# Designing a minibinder against a Hahella DUF3221 protein

The site on the DUF3221 domain-containing protein from Hahella posed a problem of strand chemistry. It consisted mostly of β-strands, whose exposed backbone groups needed hydrogen-bond partners and whose side chains mixed aliphatic, aromatic, polar and charged groups. A binder had to pair with that backbone while fitting its own side chains among the target's. Every structure and every effect on binding described here was computed, not measured.

Target sequence: MYRYRRMKIKSQLMLAMCSLLIGCSSNQTKEPTEVVFTFGETAITAPINENSAFASTKETDKEKVQLSGKIQKQDADYIVEVEFISETKESKARHSYNSTVLVKADEPLVIGHLEDDEFIINLKR

Starting binder, 89 residues: GVIVTVTGTLTVKTADETETDTATDTFIAEDGEKERIEAPRVDKDDKKFKFWVAYIAIPGKTVTNTIETEKDGKTKTFTLTITFTEDNN

In silico complex, binder last:
């Protein structure tokens, strides 16, 4: 008969949440205002609207880039549903990325890579 | 801990053919920790699909990441599915 203790939720996480009761609310940073998405040398920024959604398109003679999705606050973090599409006009190459990720605001996160290029998301305040 | 199952599927499609390869890996992560999860190698000799994703392990979640590249009449679609399952023993 095997018995072991399993914590479904770490008590350290619960203690950290309790520390928000006293002084931390006076230091509350504002909610995120935009999403910055980077793939290789391509970057696009989208403002977050009042419905917690974002969408932006950037088109030049060389490329068309689209970023869209939505965020949802989860405790101190944010669940981000993100779609990124990049189309290079000269070569007709198309890259897309779709994911749901958990991120912290103002903390760039590498959420994947394709060959030598990284996908980076940053939820900015 | 949390049981993490990572499944990578690579599909390469041309006008005449479609090939699909799949690889799966499973390991244990600690609850609530941010983990760098590397995609399993779908083709042992294919160095151009080196994936990694950083997630916080959350029991009961399934996360899907899709990367697609279309160039010169060839479409390569990589799908990474990550399932976090609670270990109830």
């Amino acid at each position: 008969m095997y018995r072991y203790r399993r914590m479904k939720i770490k008590s350290q996480l619960m203690l950290a949440m309790c520390s928000l009761l006293i002084g931390c609310s006076s230091n509350q940073t504002k909610e995120p205002t935009e999403v910055v998405f980077t793939f290789g040398e391509t970057a696009i920024t989208a403002p977050i609207n009042e419905n917690s959604a974002f969408a932006s398109t950037k088109e030049t003679d060389k490329e068309k880039v689209q970023l869209s999705g939505k965020i949802q606050k989860q405790d101190a973090d944010y669940i981000v549903e993100v779609e990124f599409i990049s189309e290079t006009k000269e070569s007709k190459a198309r890259h897309s990325y779709n994911s749901t990720v958990l991120v912290k605001a103002d903390e760039p996160l590498v959420i994947g890579h394709l060959e030598d290029d990284e996908f980076i998301i940053n939820l900015k305040r | 801990g949390v049981i993490v199952t990572v499944t990578g599927t690579l599909t390469v499609k041309t006008a005449d053919e479609t090939e699909t390869d799949t690889a799966t890996d499973t390991f244990i992560a600690e609850d609530g920790e941010k983990e760098r999860i590397e995609a399993p190698r779908v083709d042992k000799d294919d160095k151009k699909f080196k994936f990694w994703v950083a997630y916080i392990a959350i029991p009961g979640k399934t996360v899907t990441n899709t990367i697609e590249t279309e160039k010169d009449g060839k479409t390569k679609t990589f799908t990474l599915t990550i399932t976090f399952t609670e270990d109830n023993n």

The starting binder met the target through strands 4 and 5. In strand 4, W52 lay against target V110 and H113, and F49 against target L114. In strand 5, T66, E68 and E70 paired with the backbone of target N98, S96 and R94, while I67 rested on target Y97, L114 and F119. Each mutant was made from, and compared with, the incumbent, meaning the best design up to that point. Substitutions always refer to the binder.

1. T69N+N89F was predicted to leave binding about the same, so the starting design remained the incumbent. In strand 5, asparagine preserved the hydrogen bond that threonine had made to target H95, as another small polar side chain plausibly could. Position 89, at the binder's end, had no lasting target contact in either form.

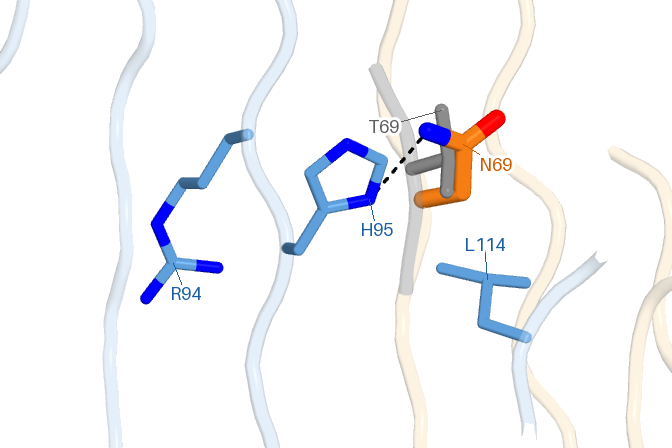
T69N is shown near target R94, H95 and L114, with the old side chain gray, the new one orange and target residues blue. In every panel, a dashed line is a polar contact in that particular model; the description keeps to bonds found in a majority of the models.

2. F51I+A54P was predicted to strengthen binding greatly and became the incumbent. In strand 4, F51 had only grazed target H113, whereas I51 settled against target Y97. P54 pressed on target L109, which alanine had scarcely reached, and formed a backbone hydrogen bond with target L102. The binder shifted, bringing K47 against target L114 and into a backbone bond and salt bridge with target E115. Proline's rigid ring may have helped position its carbonyl, but neither substitution was tested alone.

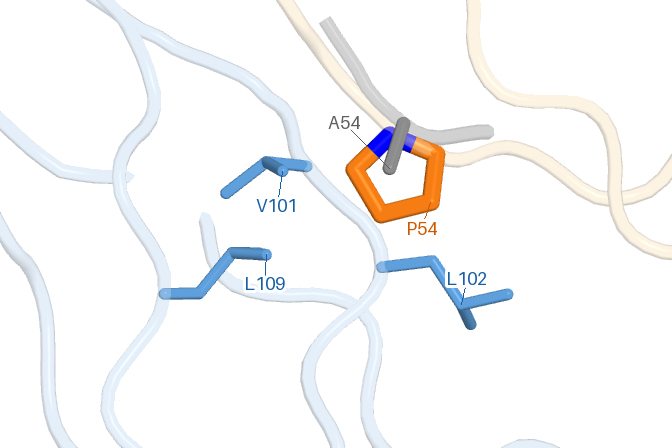
A54P is shown near target V101, L102 and L109, with the old binder laid onto the new pose.

3. I51V+V53I+T66L was predicted to be harmful. The shorter V51 only brushed target Y97, and the longer I53 lost the packing that valine had made from strand 4 against target V101 and I111. L66 kept the backbone bond to target N98. Poorer fit along strand 4 seemed a likely cause, even though both replacements there were hydrophobic.

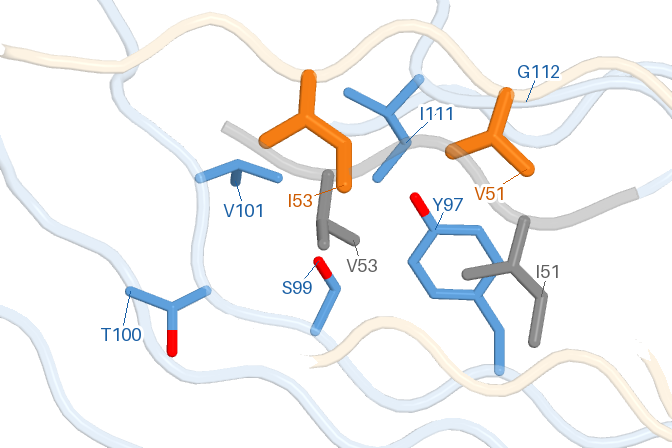
V53I and I51V are shown with target Y97, V101, I111 and their neighbors.

4. T66H+I67Y weakened predicted binding sharply. H66 retained the backbone pairing, and Y67 added target H95 and L114 to isoleucine's contacts with target Y97 and F119. However, the binder moved and K47 lost its hold on target L114 and E115. The larger ring may have been accommodated at the expense of the neighboring strand.

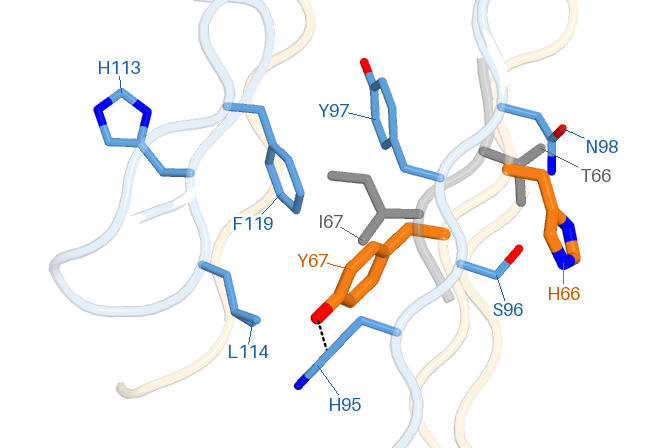
I67Y and T66H are shown with target H95, Y97, N98, L114 and F119.

5. Y55K+T66W was predicted to be very harmful. Y55, in strand 4, had leaned on target T100 and hydrogen-bonded to its backbone, while the flexible lysine found no stable partner. W66 added packing against target S96 and N98, but the pose changed and binder K50 came off target H113. Losing the tyrosine was one plausible cause.

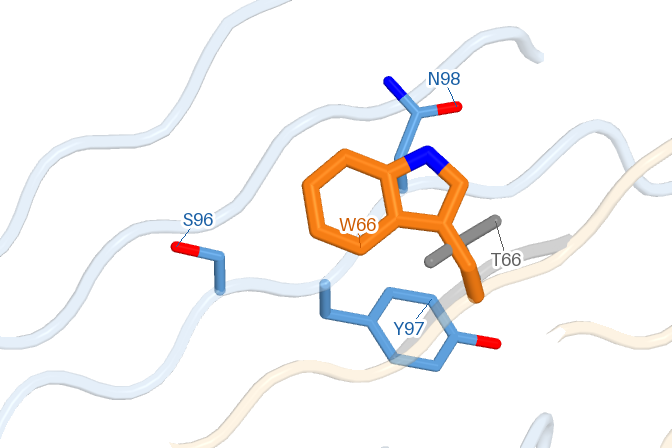
T66W is shown beside target S96, Y97 and N98.

6. K50H+I51W was predicted to weaken binding. H50 kept lysine's backbone bond and packing with target H113. W51 stayed on target Y97 and added hydrogen bonds to it and to the backbone of target I111. These local contacts did not explain the decline, although binder K47 lost its salt bridge to target E115.

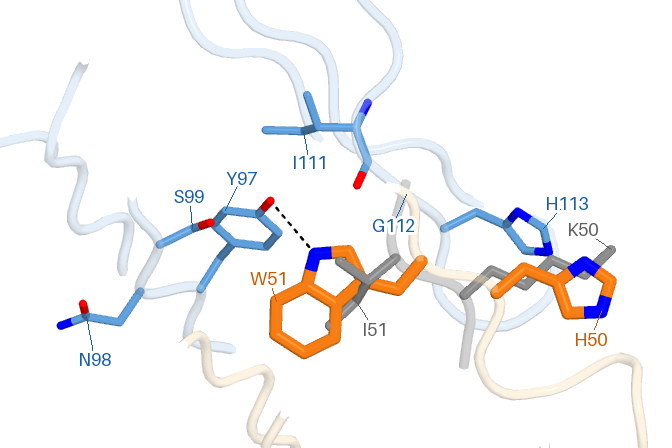
I51W and K50H are shown with target Y97, I111, H113 and their neighbors.

7. With V53R+N65E, predicted binding fell steeply. R53 hydrogen-bonded to target S99 and T100 but gave up valine's packing on target I111. In strand 5, E65 bonded to target Y97 and S99 but lost asparagine's bond to the backbone of target T100. Placing charges among closely packed strands may have cost more in lost hydration than the new bonds repaid.

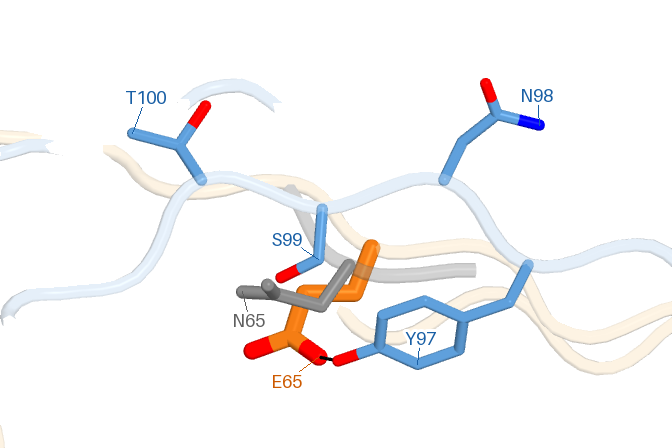
N65E is shown with target Y97, N98, S99 and T100.

8. V53I+I67Y was predicted to weaken binding greatly. I53 lost steady contact with the target, while Y67 again hydrogen-bonded to target H95. The binder shifted, and W52 lost its backbone bond to target I111. Each substitution had now appeared in two unfavorable mutants, which suggested limited room at these positions without separating their effects.

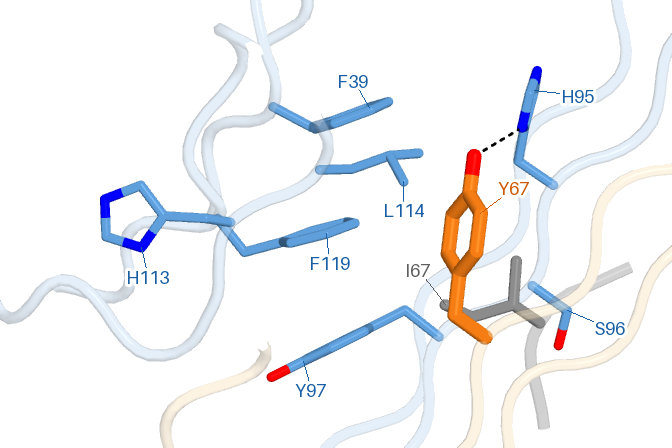
I67Y is shown among target residues including H95, Y97, L114 and F119.

9. K47I+I51F was predicted to be harmful to this incumbent. K47 had held target L114 and E115 from strand 4, whereas the uncharged isoleucine made no lasting contact. F51 left target Y97 and only skimmed target I111, and binder W52 lost its backbone bond there. Strand 4 appeared to have loosened in this setting.

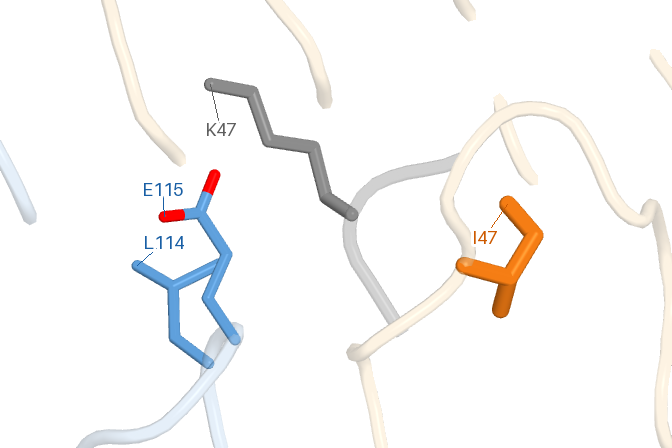
K47I is shown beside target L114 and E115.

10. T66I+T69I brought a large predicted loss of binding. I66 maintained the backbone bond to target N98. I69 still touched target H95 and L114, but it lacked the hydroxyl that had bonded to the histidine, and binder K47 lost its salt bridge. Since asparagine had kept the histidine bond harmlessly, a polar group at position 69 probably mattered, though T66I may have contributed.

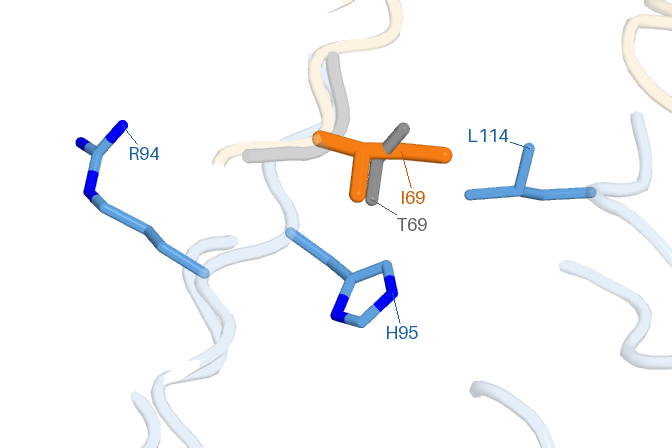
T69I is shown with target R94, H95 and L114.

11. K47E+N65Q+T66F was predicted to be very harmful. E47 put a negative charge where lysine had paired with target E115, and that contact vanished. The longer Q65 traded target S99 and T100 for Y97, while F66 lost the backbone bond to target N98. With both strands disturbed and the binder displaced, no single substitution could be blamed.

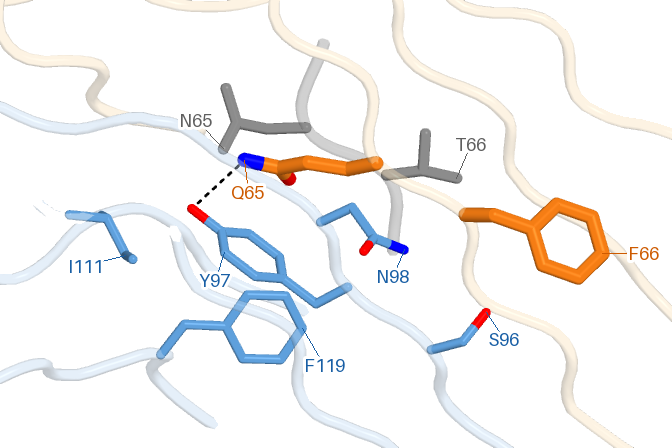
N65Q and T66F are shown near target S96, Y97 and N98, with the old binder laid onto the new pose.

12. W52F+I67L weakened predicted binding severely. F52 still lay against target V110 and H113 but lost tryptophan's contact with target G112 and its backbone bond to target I111. L67 kept isoleucine's partners, target Y97 and F119. The pose moved, and the local losses pointed toward the smaller ring at position 52 as the likelier cause.

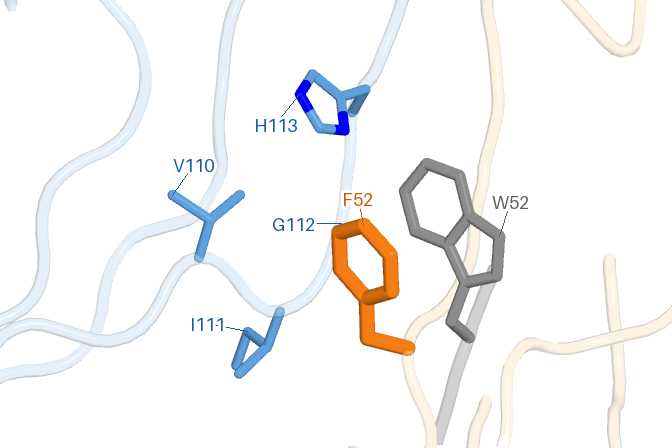
W52F is shown with target V110, I111, G112 and H113.

13. G8D+P40E was predicted to strengthen binding and became the incumbent. Neither position, in strands 1 and 3 respectively, had engaged the target before. E40 now made a backbone bond and a salt bridge with target R3, and D8 grazed target Y2. Binder R36 reached target I9, while K48 took over from K47 in pairing with the backbone of target E115. Replacing proline freed a backbone amide, which may have helped engage the target's N-terminal segment.

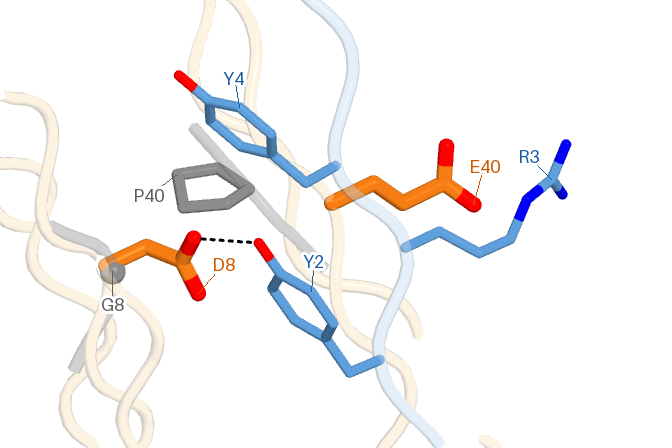
P40E and G8D are shown near target Y2, R3 and Y4, with the old binder laid onto the new pose.

14. I67L+E70T was predicted to be harmless but no better, and it was not kept. L67 held target Y97 and F119 while losing L114. T70 preserved the backbone bond to target R94, which needed no particular side chain. Leucine's tolerance here further implicated W52F in mutant 12, although the incumbents differed.

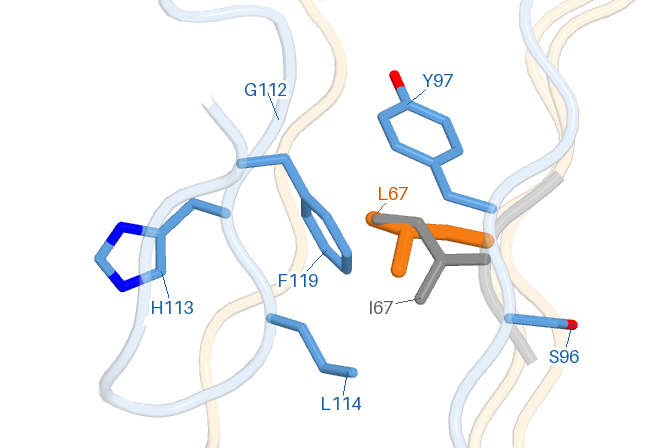
I67L is shown with target Y97, L114, F119 and their neighbors.

15. E40L+E70D left predicted binding essentially unchanged, and the incumbent stayed. D70 kept the backbone pairing with target R94. L40 lost both the salt bridge and the backbone bond to target R3, only brushing it and target Y4. Those bonds therefore seemed dispensable, leaving the gain in mutant 13 without a firm explanation.

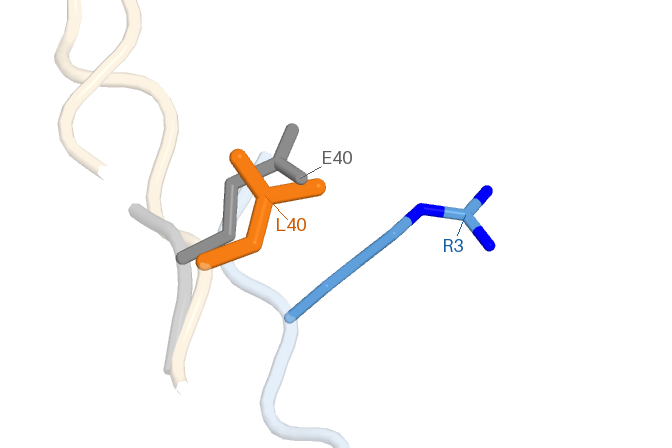
E40L is shown beside target R3.

16. E35L+K47I+I51F was predicted to be helpful and became the incumbent. In strand 3, E35 had faintly touched target M7 and I9, and L35 had no stable partner. I47 and F51 kept their predecessors' packing on target E115 and Y97, so the contacts did not explain the gain. The same pair had been unfavorable in mutant 9, but here K47 had no salt bridge left to lose. Either the changed background or E35L could have made the difference.

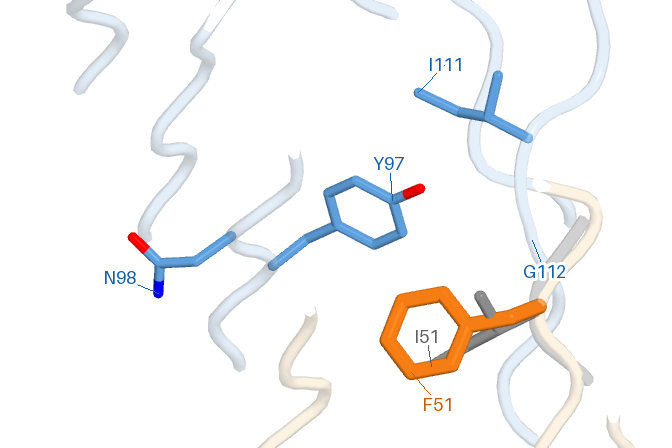
I51F is shown with target Y97, N98, I111 and G112.

Mutant 16 was the best design overall, with a confidently modelled interface and far stronger predicted binding than the start. It carried G8D+E35L+P40E+K47I+A54P, position 51 having returned to phenylalanine.

Final binder: GVIVTVTDTLTVKTADETETDTATDTFIAEDGEKLRIEAERVDKDDIKFKFWVPYIAIPGKTVTNTIETEKDGKTKTFTLTITFTEDNN

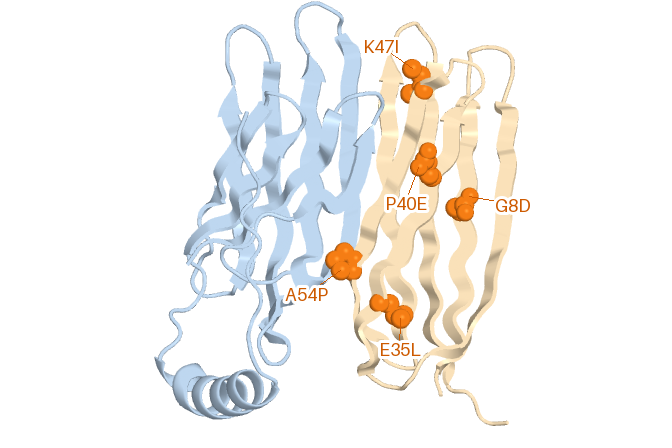
The final complex is shown with the target pale blue, the binder pale orange and the side chains that differ from the start as orange spheres.

For this target, the predictions favored backbone pairing along binder strands 4 and 5, supported by closely fitted side chains. On strand 4, they favored tryptophan at 52 beside target I111, a compact valine at 53, proline at 54 against target V101, L102 and L109, and tyrosine at 55 over target T100. F49 covered target L114, while K48 and K50 paired with the backbone of target E115 and H113. The choices of isoleucine or phenylalanine at 51, and lysine or isoleucine at 47, depended on the rest of the design.

On strand 5, the predictions favored asparagine at 65 for target S99 and T100, threonine at 66, isoleucine or leucine at 67 against target Y97 and F119, and a small hydrogen-bonding residue at 69 for target H95. E68 formed a salt bridge with target R94 but was never varied, and position 70 tolerated other polar residues. The changes in strands 1 and 3 accompanied gains without a clear structural reason.

The substitutions to avoid, all judged in combination with others, were larger or charged residues at 53 and 65, bulkier residues at 66, tyrosine at 67, isoleucine at 69, valine or tryptophan at 51, glutamate at 47, and replacement of W52 or Y55. Extra local contacts often came with weaker predicted binding when existing contacts elsewhere were lost.